# Nanobody substitutions against a mycobacterial Clp R domain protein

The target is a Clp R domain-containing protein from Mycobacteriaceae: MMVAGAPLPRGDMSTAQLARALGTLDESAKAAVTAAHYEAYRYGSGFLGSVHLLLGLLADTGEPMTSSLTRNGAAPEIIRSHFEQVYGAQSHDPPHVMHLPYNLHAKAILINAANCSCGCGTSHTGTDDLWRALADAVGSVATRVLAELGQLGHVHRGLPERAKGCRPSQR

The starting nanobody, numbered sequentially along its chain: EVQLVESGGGLVQAGGSLGLSCSASGLTSSFNVLGWYRQAPGKQREFVARINNLLIANYADTVKGRFTISRDNAKNTVYLQMNSLKPEDTAVYYCSSHDDNFRRYWGQGTLVTVSS

Predicted starting complex, target first:
């Protein structure tokens, strides 16, 4: 399935593939996904999508990519403000956070992050894997926000050297 | 294409009630969020209320407790019940929709006037 001139990761993601991908997250990646659920409720979305994953990853200001973006002029609050202003996203404090259905881009990001194990030798998915899969999700709200802020190339260049040889299945 | 048609606006005395409805057609995403914004003369359009595909609603602080949003998915219709109306609620009320790519659509608006 293709989205507007850019490849979407292959196939309808099954419940089993998503469940496995969620099961391989390390502690920091779990924290990012938990934060993404909070972000989805904050914006009243009813689903978890790519931009919620982006904001969830940015919640850890000490994370290397988040620090790198801050040094490059795109601190988390700048990224959030851009999303709110350009996409008309209205925030509020949610009273309760529960698991949400994932949309197509979020499923693809999580599954692709779990499937990319080049050179790492680990059975766990870390925040670097999430960042890589997120940055590769062409056409998603997350990549559009990063590109609109001039940061998408910076994200790609800032991933570990072994990450450059490890890509999701391409179409 | 996505079309949003509001109805129910009018003149009402302060303390009164008014119900708005918005008929939505052309929605292609199951992850749509329906809502209401308003714009008073000389002011920016502001958020009023929204309701998502899971029927979870959020409200602006200025209307919380007085306004209730609901939706009927079979009819693709969103409603806004406005109680305890105040003169500051006077505005053009716009129905809004966005999908999971945050593409946003607007209705033409319906005028609500609250007389003191």
């Amino acid at each position: 399935m293709m989205v507007a001139g850019a490849p979407l990761p292959r196939g309808d993601m099954s419940t089993a593939q998503l469940a496995r991908a969620l099961g391989t997250l390390d502690e920091s990646a779990k924290a990012a996904v938990t934060a993404a659920h909070y972000e989805a409720y904050r914006y009243g979305s009813g689903f978890l999508g790519s931009v919620h994953l982006l904001l969830g990853l940015l919640a850890d200001t000490g994370e290397p990519m988040t620090s790198s973006l801050t040094r490059n002029g795109a601190a988390p609050e700048i990224i959030r403000s851009h999303f709110e202003q350009v996409y008309g996203a209205q925030s509020h404090d949610p009273p309760h956070v529960m698991h949400l259905p994932y949309n197509l881009h979020a499923k693809a990001i999580l599954i692709n992050a779990a499937n990319c194990s080049c050179g790492c030798g680990t059975s766990h998915t870390g925040t670097d894997d999430l960042w890589r899969a997120l940055a590769d999700a062409v056409g998603s709200v997350a990549t559009r926000v990063l590109a609109e802020l001039g940061q998408l190339g910076h994200v790609h260049r800032g991933l570990p050297e072994r990450a450059k040889g490890c890509r999701p299945s391409q179409r | 294409e996505v079309q949003l048609v509001e109805s129910g606006g009018g003149l009402v005395q302060a303390g009164g009630s008014l119900g708005l409805s918005c008929s939505a057609s052309g929605l292609t995403s199951s992850f749509n969020v329906l809502g209401w914004y308003r714009q008073a003369p000389g002011k920016q359009r502001e958020f009023v209320a929204r309701i998502n595909n899971l029927l979870i609603a959020n409200y602006a602080d200025t209307v919380k407790g007085r306004f209730t949003i609901s939706r009927d998915n079979a009819k693709n219709t969103v409603y806004l019940q406005m109680n305890s109306l105040k003169p500051e609620d006077t505005a053009v009320y716009y129905c809004s929709s966005h999908d999971d790519n945050f593409r946003r659509y607007w209705g033409q608006g319906t005028l609500v006037t609250v007389s003191s």

All structures and changes in binding described here are predictions, not measurements.

## CDR2 and the aromatic contacts

Q: Binder Arg50 hydrogen-bonds to the backbone of target Arg42, Tyr43 and Gln90, while Leu54 rests on target Gly46. What does Arg50→Tyr/Leu54→Phe do?

A: It is computed to be highly unfavorable, with no reliable binding arrangement. Neither ring can reproduce arginine's hydrogen bonding, though either substitution could be responsible. The starting design remains the reference.

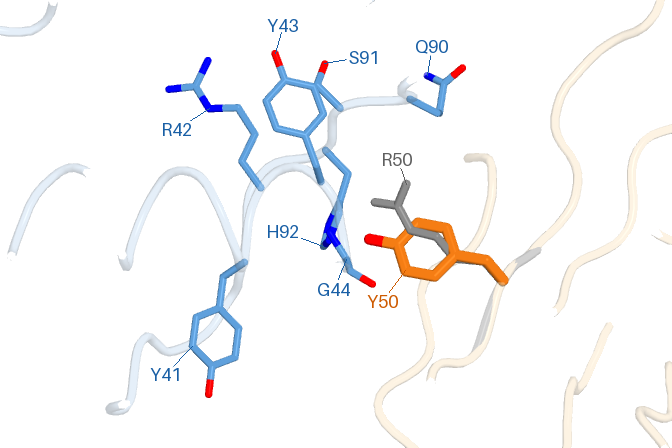
Arg50→Tyr overlaid on the earlier pose near target Arg42, Tyr43 and Gln90, with the old side chain gray, the new orange and target residues blue. The close-ups each come from a single predicted structure, whose polar contacts are dashed; only those that persist from model to model count as bonds in the text.

Q: In CDR1, Phe31 lies against target Phe47, Pro101 and Asn103; in CDR3, Asn101's backbone bonds to target Arg144. How does Phe31→Thr/Asn101→Phe fare?

A: The pair is predicted to be very harmful. Thr31 keeps only target Phe47, Phe101 meets target His105, and binder Asn53 loses target Gly46. Threonine is probably too small to cover the ring's patch.

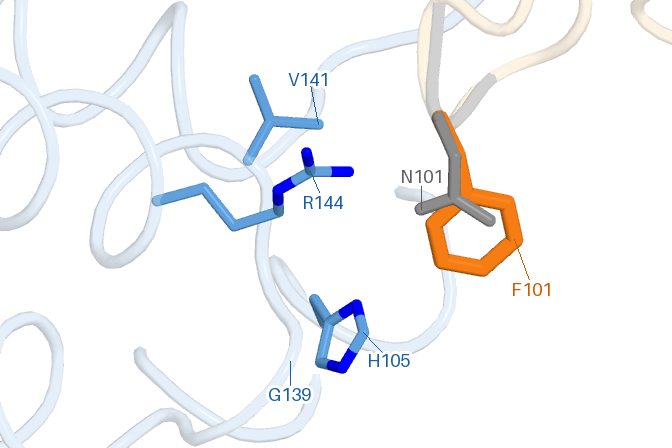
Asn101→Phe with target His105, Val141 and Arg144.

Q: What if Arg50→Met/Leu54→Asn replaces the arginine bonded to the target backbone and the leucine on target Gly46?

A: This is computed to be strongly unfavorable, and the model cannot place the binder with confidence. Methionine lacks arginine's hydrogen-bond donors and asparagine lacks leucine's nonpolar surface; either loss might matter.

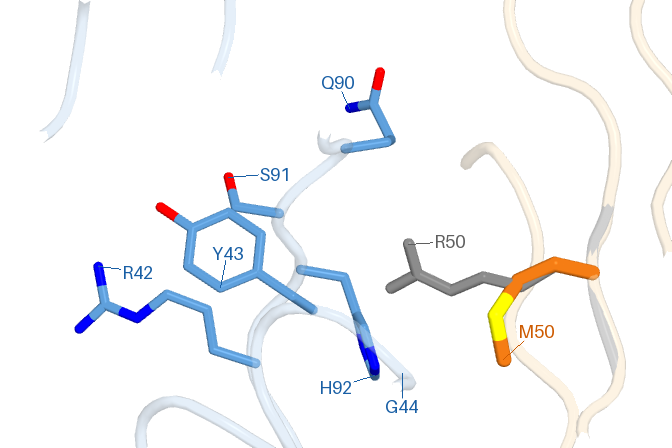
Arg50→Met superimposed on the earlier pose beside target Arg42, Tyr43 and Gln90.

Q: Binder Phe102 sits among target Phe47, Val51, His52, Phe83 and Tyr87. What happens when it changes alongside the backbone-bonding Arg50, in Arg50→Thr/Phe102→Trp?

A: The mutant is predicted to be helpful and becomes the reference. Thr50 only grazes target His92, while Trp102 contacts target Tyr43, Phe83, Tyr87, Ala89 and Val141. The larger ring plausibly fills this hydrophobic pocket better, and Arg50's bonds appear dispensable in this combination.

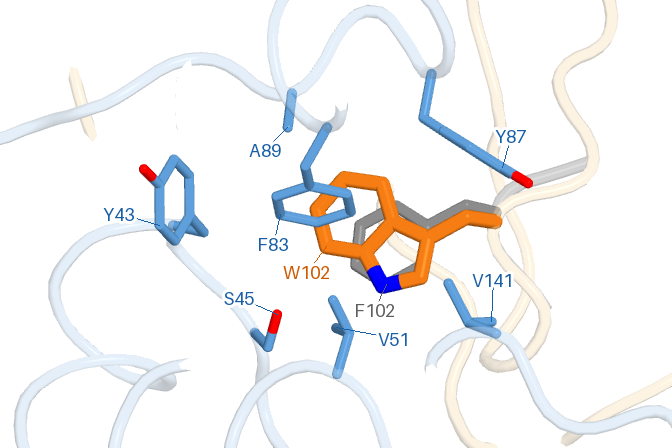
Phe102→Trp among target Tyr43, Phe83, Tyr87 and Val141.

Q: With Phe31 on target Phe47, Pro101 and Asn103, and Leu54 on target Gly46, what comes of Phe31→Leu/Leu54→Tyr?

A: The change is computed to be very unfavorable. Leu31 loses target Pro101, which Tyr54 now touches, and binder Asn53 lets go of target Gly46. The bulkier tyrosine may disturb CDR2's close fit, or leucine may substitute poorly for a flat ring.

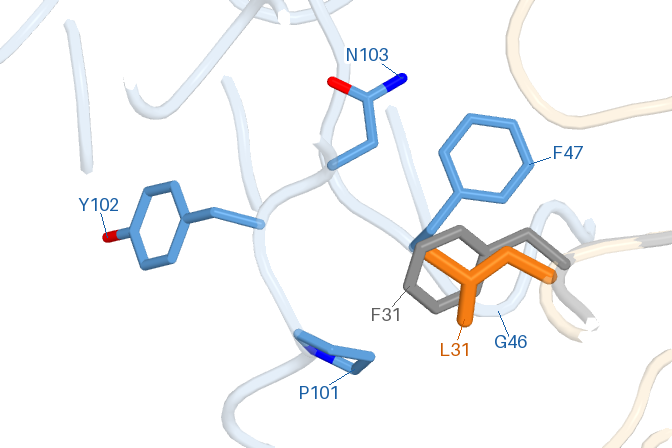
Phe31→Leu beside target Phe47, Pro101 and Asn103.

## The CDR3 pocket and its rim

Q: Thr50 skims target His92, and Trp102 spans the pocket from target Tyr43 to Val141. Where does Thr50→Arg/Trp102→Tyr lead?

A: It is predicted to be harmful. Arg50 regains backbone bonds to target Tyr43 and Gln90, and Tyr102 bonds to target Ser45 and His52 but loses Tyr43, Ala89 and Val141. The added hydrogen bonds apparently do not repay the lost packing.

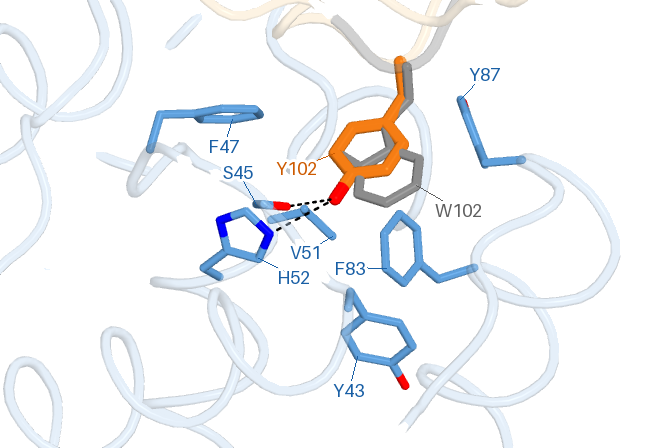
Trp102→Tyr with target Ser45, His52, Phe83 and Tyr87.

Q: Asp100 touches target Phe47 and hydrogen-bonds to target Asn103, next to Trp102 in the pocket. What about Asp100→Glu/Trp102→Phe?

A: The result is computed to be unfavorable. Glu100 touches both partners without the hydrogen bond, and Phe102 reaches only target Val51, Phe83 and Tyr87. A longer acid and a smaller ring may each fit less well.

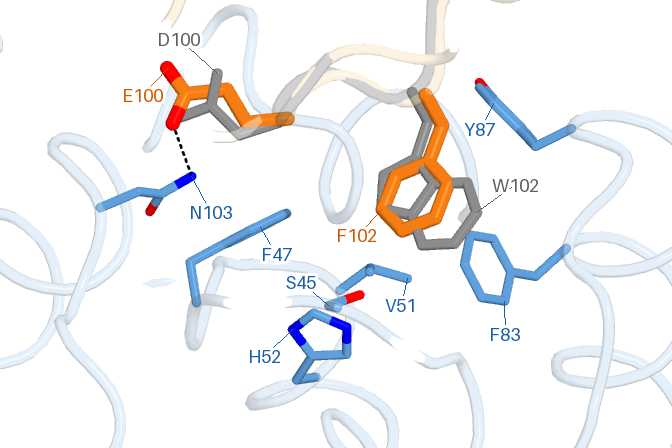
Asp100→Glu/Trp102→Phe with target Phe47, Phe83, Tyr87 and Asn103.

Q: Asn53 and Arg104 bond to the backbone of target Gly46 and Gly88, respectively. What follows from Asn53→Glu/Arg104→Glu?

A: Two glutamates are predicted to be severely harmful, leaving no dependable pose. Carboxylates cannot donate hydrogen bonds, so they are likely poor partners for backbone carbonyls.

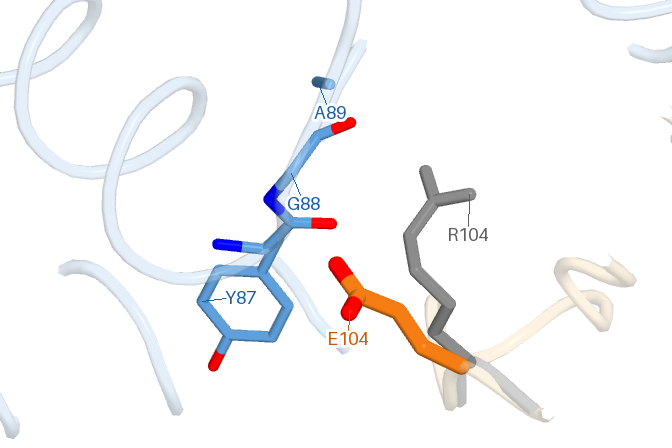
Arg104→Glu overlaid on the earlier pose near target Tyr87, Gly88 and Ala89.

Q: Asn101 bonds through its backbone to target Arg144, and Arg104 bonds to target Gly88. How does Asn101→Leu/Arg104→Leu compare?

A: It is computed to be markedly unfavorable. The binder shifts position, and neither leucine holds a lasting contact. Losing the bond to Gly88 may contribute, as it may have with glutamate.

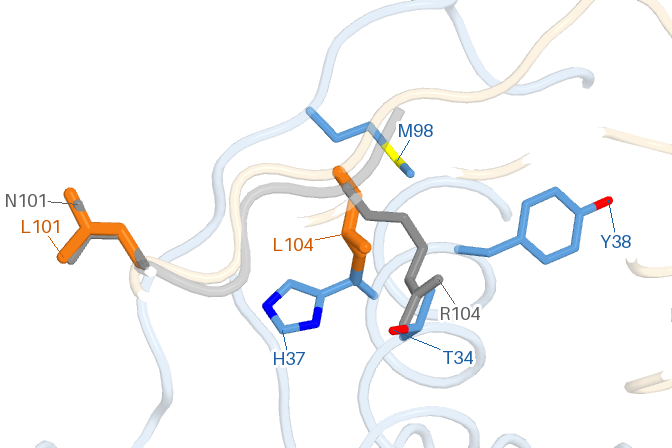
Asn101→Leu/Arg104→Leu, with the old binder laid onto the new pose, near target Thr34, His37, Tyr38 and Met98.

Q: Leu54 meets target Gly46, and Asp100 meets target Phe47 and Asn103. What is the effect of Leu54→Ile/Asp100→Ser?

A: Modest as the substitutions look, they are predicted to be very harmful, and the binder's placement becomes uncertain. Serine may be too short to reach Asn103, or Leu54's exact shape may matter.

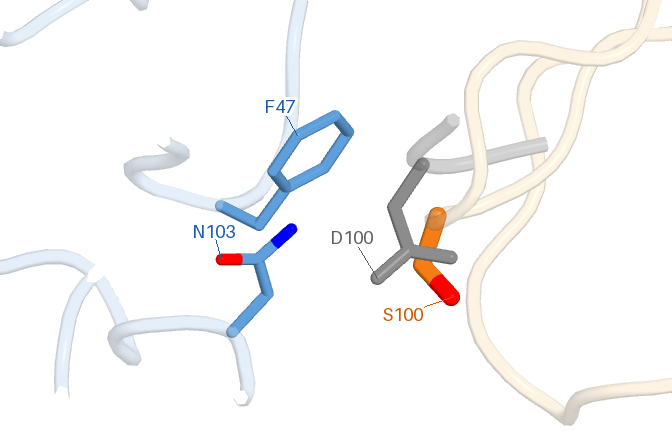
Asp100→Ser superimposed on the earlier pose beside target Phe47 and Asn103.

## Around target Tyr41 and His92

Q: Asn58 lies against target His92, and Asn101's backbone bonds to target Arg144. What does Asn58→Tyr/Asn101→His bring?

A: This mutant is predicted to be harmless but no real gain, so the reference stays. His101 keeps the backbone bond. Tyr58 bonds to target Tyr41's backbone and touches target Gly44, His92 and Pro95. The contacts do not explain why no benefit follows.

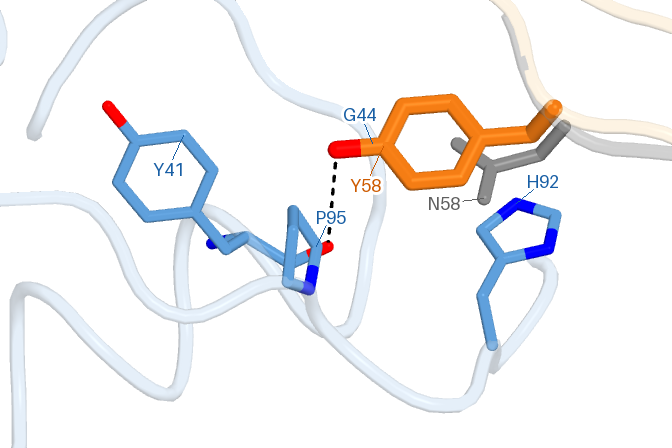
Asn58→Tyr with target Tyr41, Gly44, His92 and Pro95.

Q: Ile56 just brushes target Tyr41, while Asn58 touches target His92. How does Ile56→Phe/Asn58→Thr turn out?

A: It is computed to be unfavorable. Phe56 settles against Tyr41 and Thr58 retains His92, so the contacts offer no clear cause.

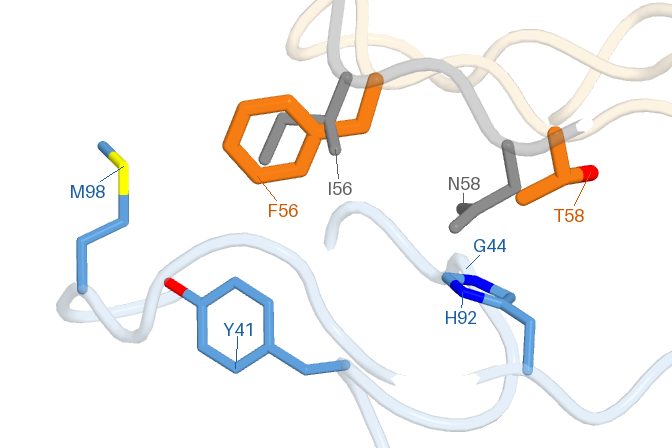
Ile56→Phe/Asn58→Thr near target Tyr41 and His92.

## CDR1 and CDR3 together

Q: Phe31 covers target Phe47 and Pro101, and Trp102 occupies the pocket by target Phe83 and Tyr87. What does Phe31→Asp/Trp102→Met do?

A: The pair is predicted to be highly harmful, and no trustworthy pose emerges. A charge on a largely nonpolar patch and a thin chain in a broad pocket are both plausible causes.

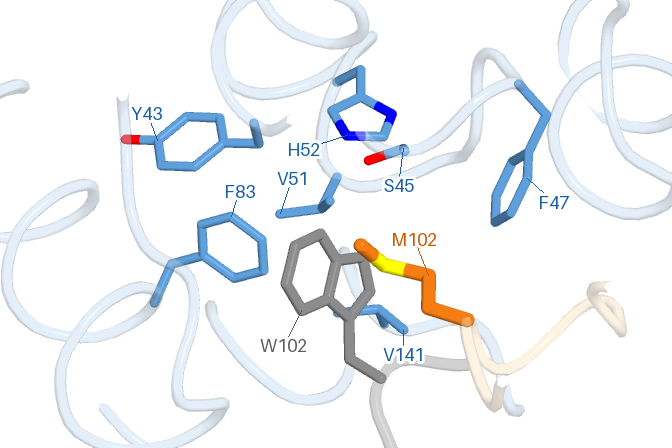
Trp102→Met with target Tyr43, Val51, Phe83 and Val141.

Q: Asn58 contacts target His92, and Asp100 bonds to target Asn103. What happens with Asn58→Tyr/Asp100→Asn?

A: This is computed to be unfavorable. Tyr58 again bonds to target Tyr41, while Asn100 keeps target Phe47 but loses Asn103. Since Tyr58 was tolerated alongside His101, losing the aspartate is the likelier cause.

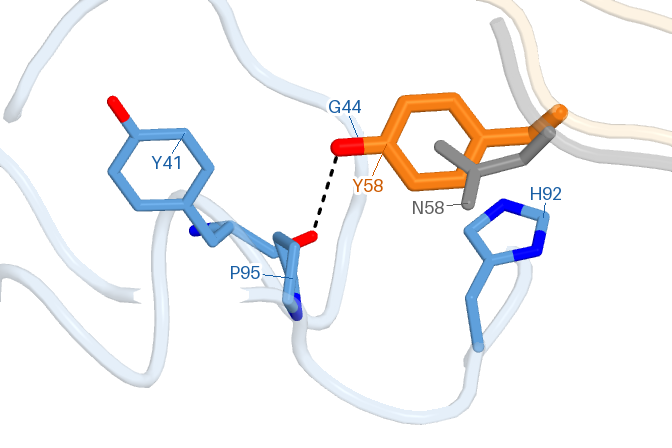
Asn58→Tyr beside target Tyr41, Gly44 and His92.

Q: Given Phe31 on target Phe47, Pro101 and Asn103, and Asn101's backbone bond to target Arg144, how does Phe31→Ile/Asn101→Glu fare?

A: It is predicted to be harmful. Glu101 keeps that bond and adds others to target Asn103, His105 and the Val141 backbone, but Ile31 retains only target Phe47. The lost ring probably outweighs the polar gains.

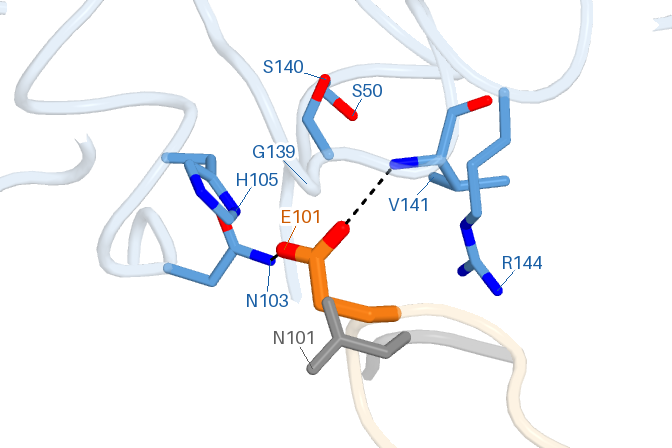
Asn101→Glu among target Asn103, His105, Val141 and Arg144.

Q: Val33 lightly touches target Gly44, and binder Arg103 has no persistent partner. What comes of Val33→Leu/Arg103→Glu?

A: The mutant is computed to be favorable and becomes the reference. Leu33 only skims target Tyr43 and Gly44, whereas Glu103 forms a salt bridge with target Arg144. Binder His98 and Asn101 also gain bonds to the backbone of target Tyr87 and Gly139, respectively. The charge reversal seems the likelier contributor, though it is not tested alone.

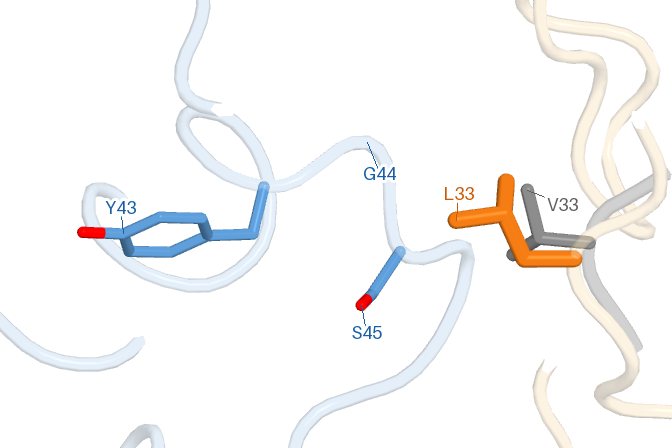
Val33→Leu near target Tyr43, Gly44 and Ser45.

## The target's glycine-rich loop

Q: Asn52 bonds to the backbone of target Gly44 and Ser45, and Phe31 rests on target Phe47, Pro101 and Asn103. What about Phe31→Ile/Asn52→Gly?

A: The change is predicted to be very harmful, and the reference stands. Ile31 again keeps only target Phe47, and Gly52 hardly reaches target Gly44. Binder Asn53 and Asp100 lose their hydrogen bonds too, suggesting that Asn52 helps hold neighboring contacts in place.

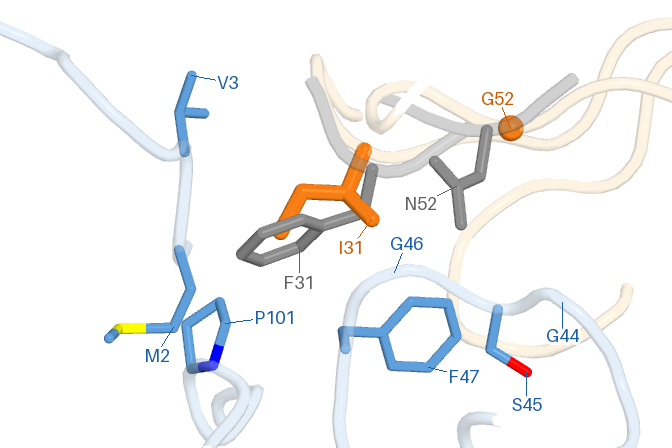
Phe31→Ile/Asn52→Gly with target Gly44, Ser45, Gly46, Phe47 and Pro101.

## What the target asks of a binder

The best design carries Val33→Leu/Arg50→Thr/Phe102→Trp/Arg103→Glu and is predicted to bind far better than the start, with a confidently modelled interface.

Its sequence is: EVQLVESGGGLVQAGGSLGLSCSASGLTSSFNLLGWYRQAPGKQREFVATINNLLIANYADTVKGRFTISRDNAKNTVYLQMNSLKPEDTAVYYCSSHDDNWERYWGQGTLVTVSS

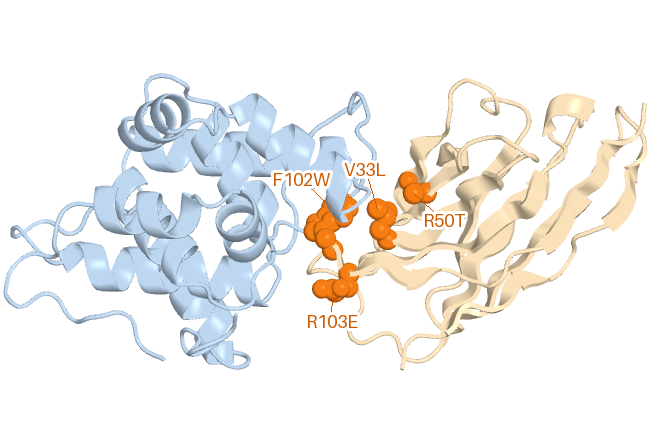
The final complex, with the target pale blue, the binder pale orange and side chains that differ from the start as orange spheres.

Because substitutions come in pairs, individual preferences are inferences. The predictions favor two aromatic anchors: tryptophan at binder position 102, in the pocket lined by target Tyr43, Val51, Phe83, Tyr87 and Val141, and phenylalanine at 31, across target Phe47 and Pro101.

Around these, they favor precise polar contacts: Asn52 and Asn53 along the backbone of target Gly44 to Gly46, Asp100 with target Asn103, Glu103 with target Arg144, and Arg104 with target Gly88. Leu54 is best kept, since every mutant replacing it fares much worse. Threonine serves at 50 alongside Trp102, and extra contacts from 56 or 58 bring no predicted gain.

The predictions argue against shrinking either anchor, placing acids against the target's backbone carbonyls, and trading hydrophobic packing for more hydrogen bonds.